Interviewer: The target is acyl carrier protein, with this sequence: MNNTLESATDTLDRVNEIVLEQVPDLAVRIGPADRFSQDLGIDSLTFVDILVKVEKNFDIEIDDDELASVQTVQDILDLIARKQ

The starting minibinder is: SRDGRRKILIALRFLAINASDDDREIVESIIRRFEAVGDDPDALREVLRRFPPDFPPDIVDRLLAALDQ

The predicted pose of the binder on its target:
């Protein structure tokens, strides 16, 4: 797999694909400002499945203190960028 | 398992962030106890059973099931 450079748009697309795998009935377009609970209606155990798949897909480990700051899709994108 | 423990902590933190002020205090107390007991599955289950009985009981049951995989 070529990992030379990945744009922010490509990362968003990959994260959104993971979210849609877990919540296929999502009726809205997923944007970076969307909050997982308040805007996307994602419950706690579905959020776990999303996070675990993000860690696996991007080969990162998200620490507990970083997790506490995650509310939006952008927060996940920022974590990915910092930890790659 | 270790995966189960971590998954429950993620779920609890997400629940706390999105809870009402009163419910958040309950969930945060549970998180602190959960972190303190390490990997012992029986101790972890006992912590999850400390949720008050009027807390949504389906959440507690789902967390217990997820802990056991």
């Amino acid at each position: 797999m070529n990992n030379t450079l990945e744009s922010a748009t490509d990362t968003l697309d990959r994260v959104n694909e993971i979210v849609l795998e877990q919540v296929p009935d999502l009726a809205v377009r997923i944007g970076p400002a969307d909050r997982f609970s308040q805007d996307l209606g994602i419950d706690s155990l579905t959020f776990v499945d999303i996070l675990v798949k993000v860690e696996k897909n991007f080969d990162i480990e998200i620490d507990d203190d970083e997790l506490a700051s995650v509310q939006t899709v952008q927060d996940i994108l920022d974590l990915i960028a910092r930890k790659q | 398992s270790r995966d189960g423990r971590r998954k429950i902590l993620i779920a609890l933190r997400f629940l706390a962030i999105n809870a009402s002020d009163d419910d958040r205090e309950i969930v945060e107390s549970i998180i602190r106890r959960f972190e303190a007991v390490g990997d012992d599955p029986d101790a972890l289950r006992e912590v999850l059973r400390r949720f008050p009985p009027d807390f949504p009981p389906d959440i507690v049951d789902r967390l217990l099931a997820a802990l056991d995989q």

Designer: Every structure and outcome here is a prediction, and none rests on a binding measurement.

Interviewer: The first design makes K7H and F14L in the binder. K7 rests on target V48, while F14 spans target F36, S37, D43, S44 and F47. What happens?

Designer: It underperforms the start in silico, so the start remains the running best. The pose shifts, and H7 reaches target D49 and V52, but L14 keeps only F47. Losing the ring's broad coverage may outweigh the histidine's gains.

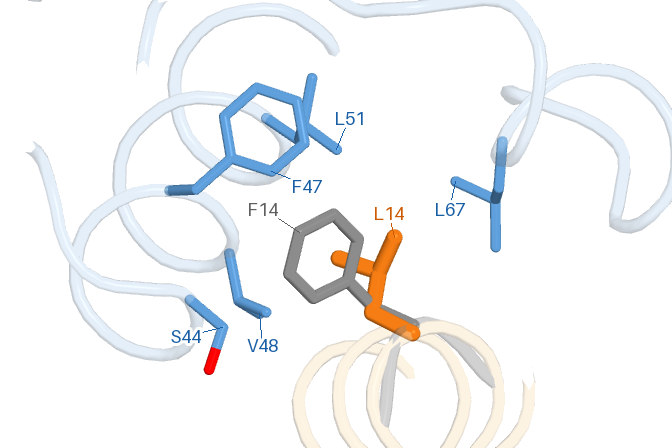
F14L near target S44, F47 and V48, with the old binder laid onto the new pose, the old side chain gray, the new one orange and target residues blue. Only one of the repeated predictions is pictured each time, with dashes for its possible hydrogen bonds; the text counts only contacts that most of the models share.

Interviewer: What about I10V, R13K and F14E? I10 lies against target F47, V48 and L67, R13 pairs with target D64, and F14 has that broad footprint.

Designer: In silico it underperforms badly, with no reliable pose. A carboxylate probably suits the hydrophobic surface around F47 poorly.

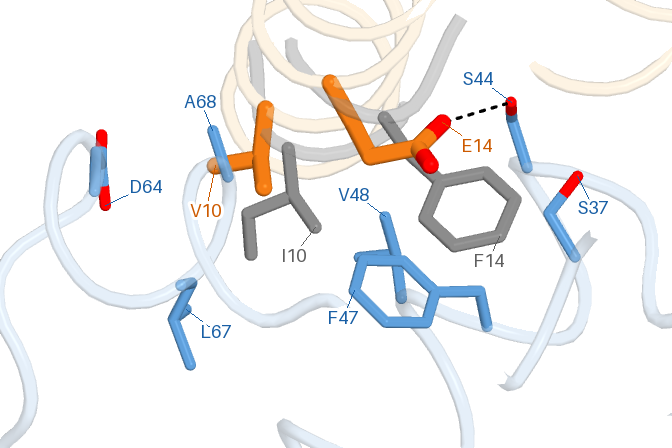
F14E and I10V beside target F47, V48 and L67.

Interviewer: And K7R with L15M? K7 touches target V48, and L15 has no stable contact.

Designer: This design outperforms the start in silico and becomes the running best. R7 stays on V48 and M15 reaches target S44. The flexible methionine may extend the interface, though either change could be responsible.

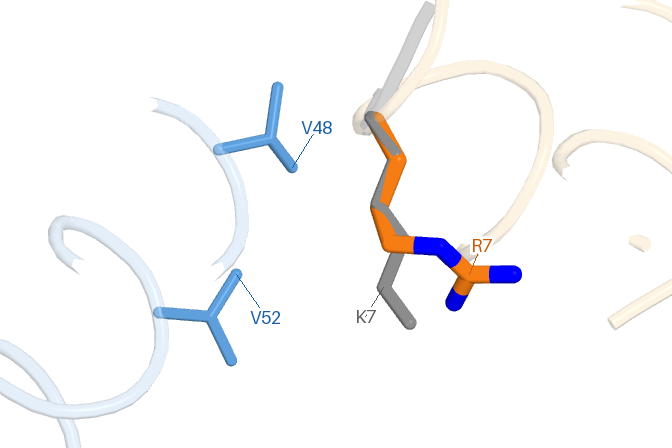
K7R with target V48 and V52.

Interviewer: Now R13E, N18S and R62Y. R13 only grazes target D64 at this point, N18 touches target S37 and hydrogen-bonds to Q38, and R62 pairs with target D43 while resting on L45.

Designer: It underperforms the running best in silico. E13 moves onto target L67 and A68, S18 scarcely reaches S37, and Y62 keeps L45 without the salt bridge. The lost polar links are a plausible cause.

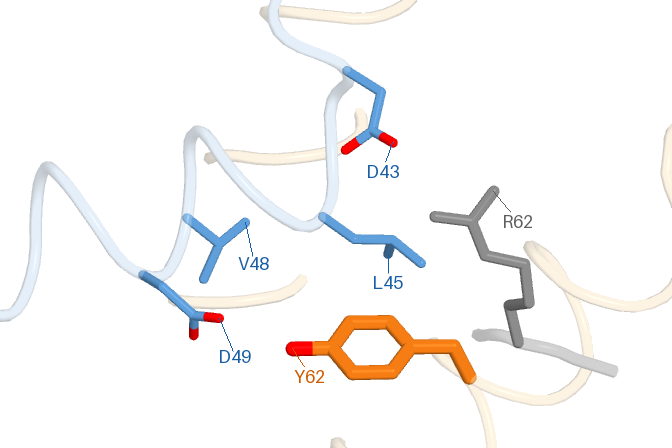
R62Y near target D43 and L45.

Interviewer: How do A11W, M15K and L63I fare? A11 and M15 both meet target S44, and L63 brushes target L45.

Designer: They underperform by a wide margin in silico, and the complex cannot be placed confidently. Tryptophan may be too bulky where alanine sits close to the target.

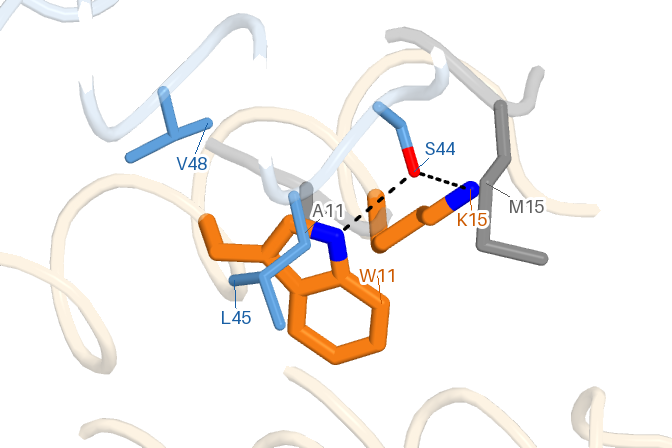
A11W and M15K near target S44, L45 and V48.

Interviewer: Take F14V with R33D. F14 still covers the patch around target F47, and R33, on the binder's second helix, has no lasting contact.

Designer: The pair underperforms severely in silico. V14 touches target S44, F47 and A68, while binder I10 loses F47 and M15 loses S44. D33 makes no contact, so I suspect the smaller valine leaves the patch underfilled alongside I10.

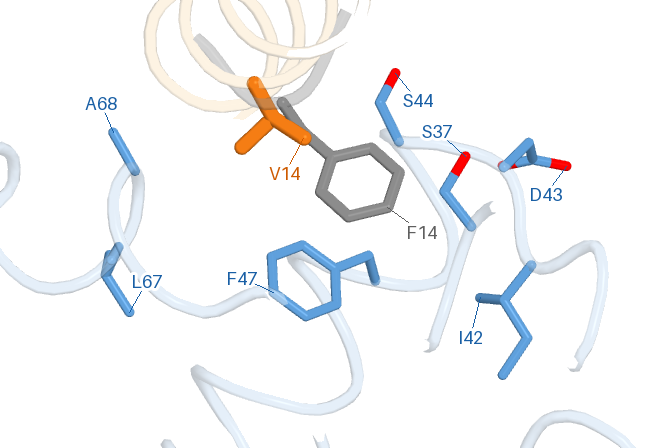
F14V with target S44, F47 and A68.

Interviewer: What of D3E and I10M? D3 has no regular partner, and I10 sits on target F47, V48 and L67.

Designer: In silico, this one underperforms. E3 finds no partner either. M10 trades F47 for target L51, and binder F14 loses target F36 and D43. The longer methionine may fit awkwardly beside the ring.

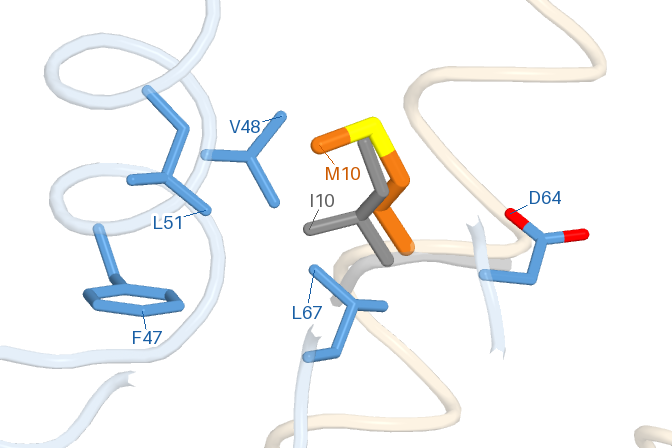
I10M among target F47, V48, L51 and L67.

Interviewer: Suppose I10M, R13K and F14V come together. I10 and F14 share target F47, and R13 skims target D64.

Designer: The combination outperforms the running best in silico and replaces it. M10 contacts target V48, L51 and L67, V14 contacts S44, F47 and L67, and K13 forms a salt bridge with D64. Binder A11 and A66 gain target L45, although N18 loses its hold on S37 and Q38. Each change has appeared in a losing design, so context seems to matter. Long methionine and compact valine may complement each other one helical turn apart, with the lysine possibly helping too.

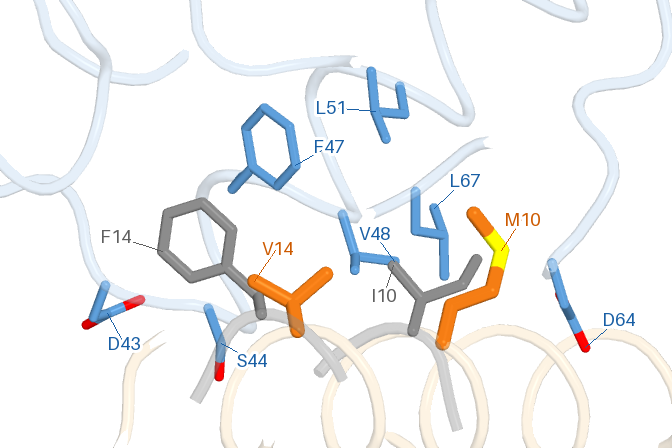
F14V and I10M against target F47, V48, L51 and L67.

Interviewer: From there come K13E, N18Y and A66S. K13 pairs with target D64, N18 hardly reaches target S37, and A66 rests on target L45.

Designer: That underperforms in silico. Y18 settles on S37, but S66 nearly loses L45, and E13 puts a negative charge beside D64. Swapping attraction for repulsion is a likely cost.

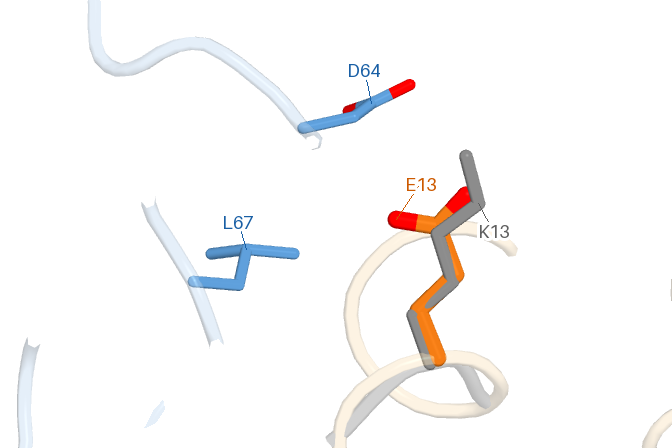
K13E with target D64 and L67.

Interviewer: And I59V with L63M, on the binder's fourth helix? Neither residue touches the target consistently.

Designer: It ties with the running best in silico and is not kept. V59 meets target D43 and M63 brushes S44 and L45, while binder A66 loses L45. These shifts may cancel.

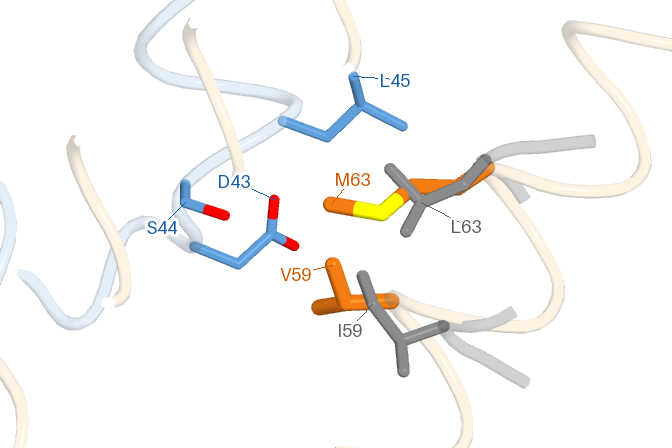
I59V and L63M near target D43, S44 and L45.

Interviewer: Consider R6E, V14T and R62F. R6 pairs with target E55 and hydrogen-bonds to the backbone of target I62. V14 lies on target S44, F47 and L67, and R62 engages target D43, L45 and T46.

Designer: It underperforms drastically in silico, without a dependable pose. Removing both arginines probably hurts against this acidic surface, and threonine adds a hydroxyl to a largely hydrophobic patch.

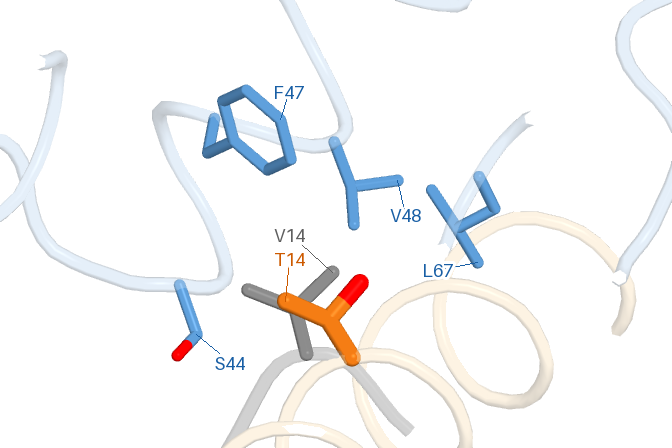
V14T beside target S44, F47, V48 and L67.

Interviewer: What about E25R, I59V and the binder's own L67V? None of those residues has a persistent target contact.

Designer: Together they outperform the running best in silico, and all are carried forward. The new residues also stay off the target, so contacts don't explain the gain. A more positive overall charge or altered internal packing might contribute.

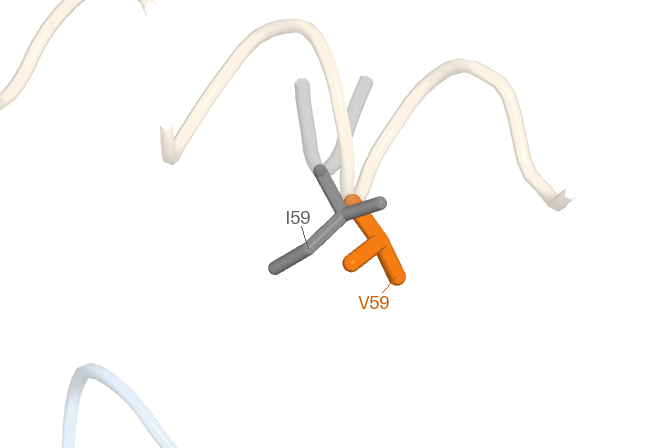
I59V, with no target residue close enough to draw.

Interviewer: Then S20D, R33D and P41E, which likewise have no stable contacts?

Designer: The design comes out level in silico, and the running best stands. The new acids stay clear of the target, though binder A66 loses target L45. Making the binder more negative here brings no evident penalty, which cautions against a simple net-charge explanation.

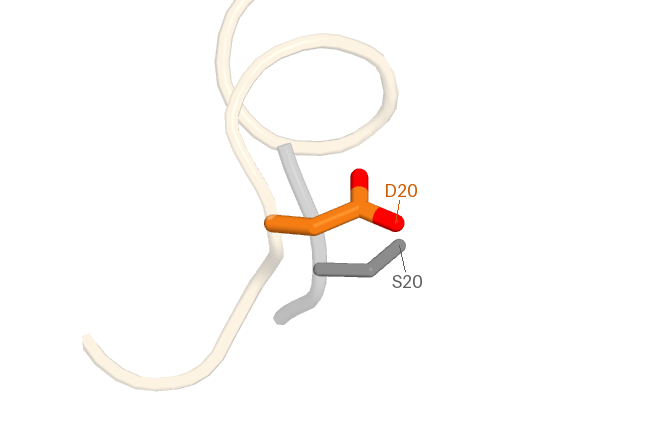
S20D, with no target residue near enough to show.

Interviewer: How about A11Y, K13R and A66K? A11 touches target S44 and L45, K13 pairs with target D64, and A66 meets L45.

Designer: They underperform heavily in silico, even though R13 keeps the D64 bridge and K66 forms one with target D49. Y11 lies on L45 and V48, losing S44, and binder R7 leaves V48. The tyrosine may disturb the helix's close fit.

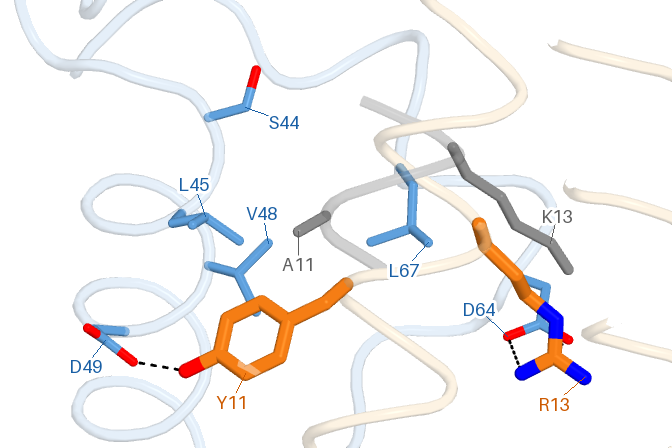
A11Y and K13R near target L45, V48, D64 and L67.

Interviewer: Next are R6A, R7N and M10K. R6 pairs with target E55, R7 rests on target V48, and M10 covers V48 and target L67.

Designer: In silico, it greatly underperforms. A6 loses E55, N7 keeps V48, and K10 gives up L67 while pairing with target D64. That new bridge apparently cannot make up for the lost arginines and hydrophobic packing.

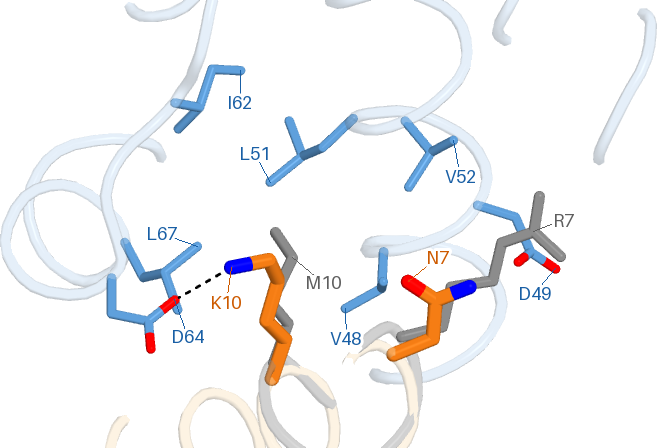
M10K and R7N near target V48, D64 and L67.

Interviewer: And R6Q, A11D and R62L? The arginines pair with target E55 and D43 respectively, and A11 sits on target S44 and L45.

Designer: This design underperforms sharply in silico, and no convincing pose emerges. Neither glutamine nor leucine can form a salt bridge, and aspartate may be both too large and too polar for position 11.

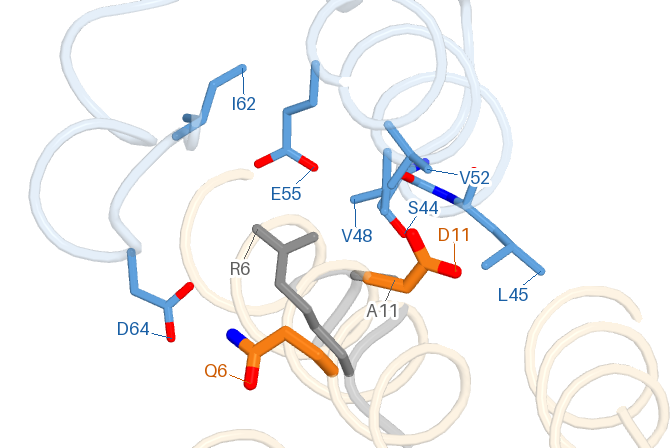
A11D and R6Q near target S44, L45 and E55, with the variant laid onto the earlier design's pose.

Interviewer: What do V37A and L63M do? Neither binder residue holds a target contact.

Designer: They outperform the running best in silico, and both are kept. A37 stays off the target, M63 grazes target S44 and L45, and binder V59 gains target D43 as A66 loses L45. Similar shifts accompanied the earlier tie involving L63M, so contacts leave this gain unexplained.

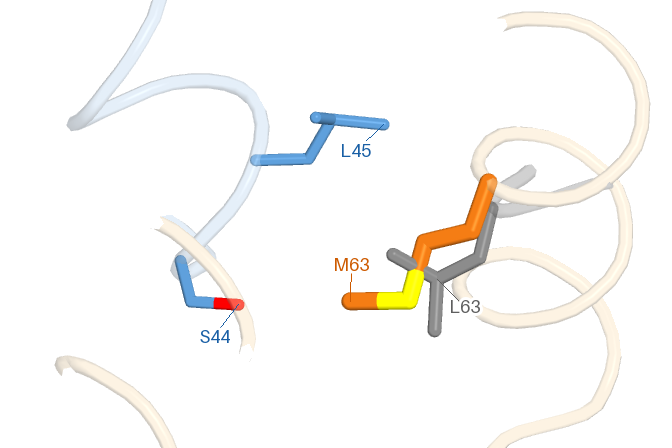
L63M beside target S44 and L45.

Interviewer: Take A11Q with M15K. A11 nestles against target S44 and L45, its backbone hydrogen-bonding to S44, which M15 just brushes.

Designer: The pair underperforms by a long way in silico. Q11 still hydrogen-bonds to S44 and adds target V48, but K15 makes no contact, binder R7 loses V48, and both V59 and R62 lose target D43. The longer glutamine may push its neighbours out of place.

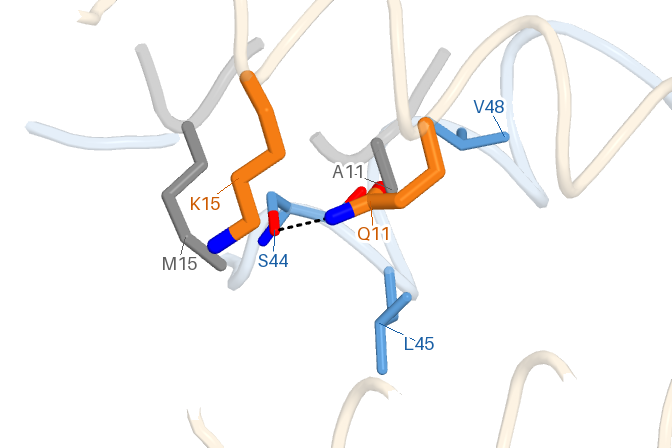
A11Q and M15K near target S44, L45 and V48.

Interviewer: And A11H, V59M and R62Y? A11 holds target S44 and L45, V59 touches target D43, and R62 pairs with D43 while contacting target L45 and T46.

Designer: In silico they underperform substantially. H11 leaves S44 and lies on L45 and V48, M59 moves to L45, and Y62 exchanges the D43 bridge for a hydrogen bond to target D49. Crowding at position 11 and the lost charge pair are both plausible causes.

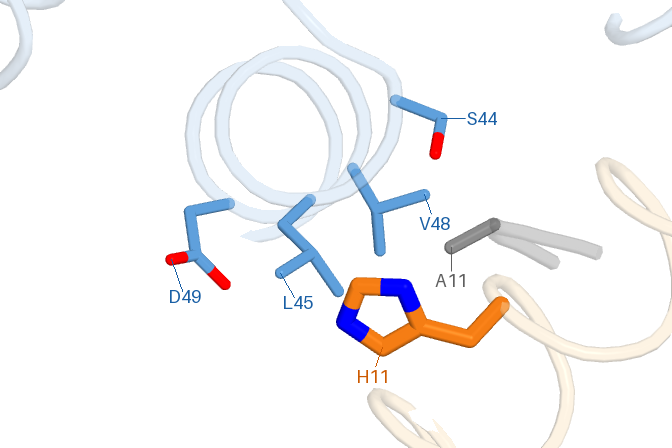
A11H with target S44, L45, V48 and D49.

Interviewer: Which design is best overall?

Designer: The one that adds V37A and L63M, also carrying K7R, I10M, R13K, F14V, L15M, E25R, I59V and L67V. It far outperforms the start in silico, with a confidently predicted interface. Its sequence is: SRDGRRRILMALKVMAINASDDDRRIVESIIRRFEAAGDDPDALREVLRRFPPDFPPDVVDRMLAAVDQ

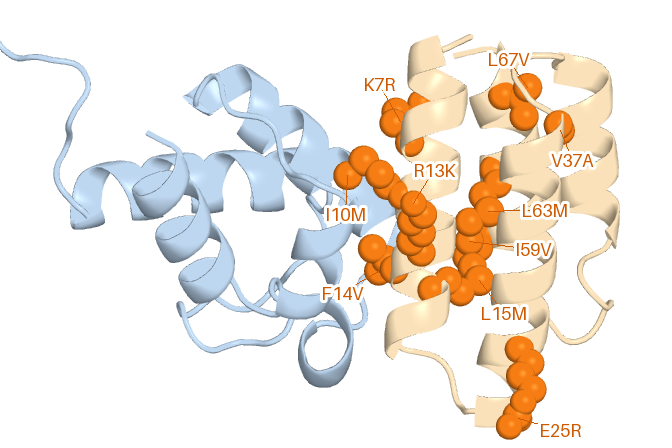
The whole final complex, with the target pale blue, the binder pale orange and side chains that differ from the start as orange spheres.

Interviewer: So what does this target want from a binder?

Designer: The predictions favor a hydrophobic stripe on the binder's first helix, with M10, V14 and I17 covering target F47, V48, L67 and A68. Positions 10 and 14 are best chosen together, since methionine and valine succeed here only in the designs combining them with K13. Position 11 appears to need a tiny side chain against target S44 and L45.

Around that stripe, the predictions favor positive side chains facing the target's acids: R6 with E55, R7 with D49, K13 with D64 and, from the fourth helix, R62 with D43.

They argue against enlarging A11, removing R6 or R62, placing an acid at 13, or putting charge at 10 or 14. Those changes always come with others, so individual blame remains an inference, but new contacts elsewhere do not rescue the designs that carry them.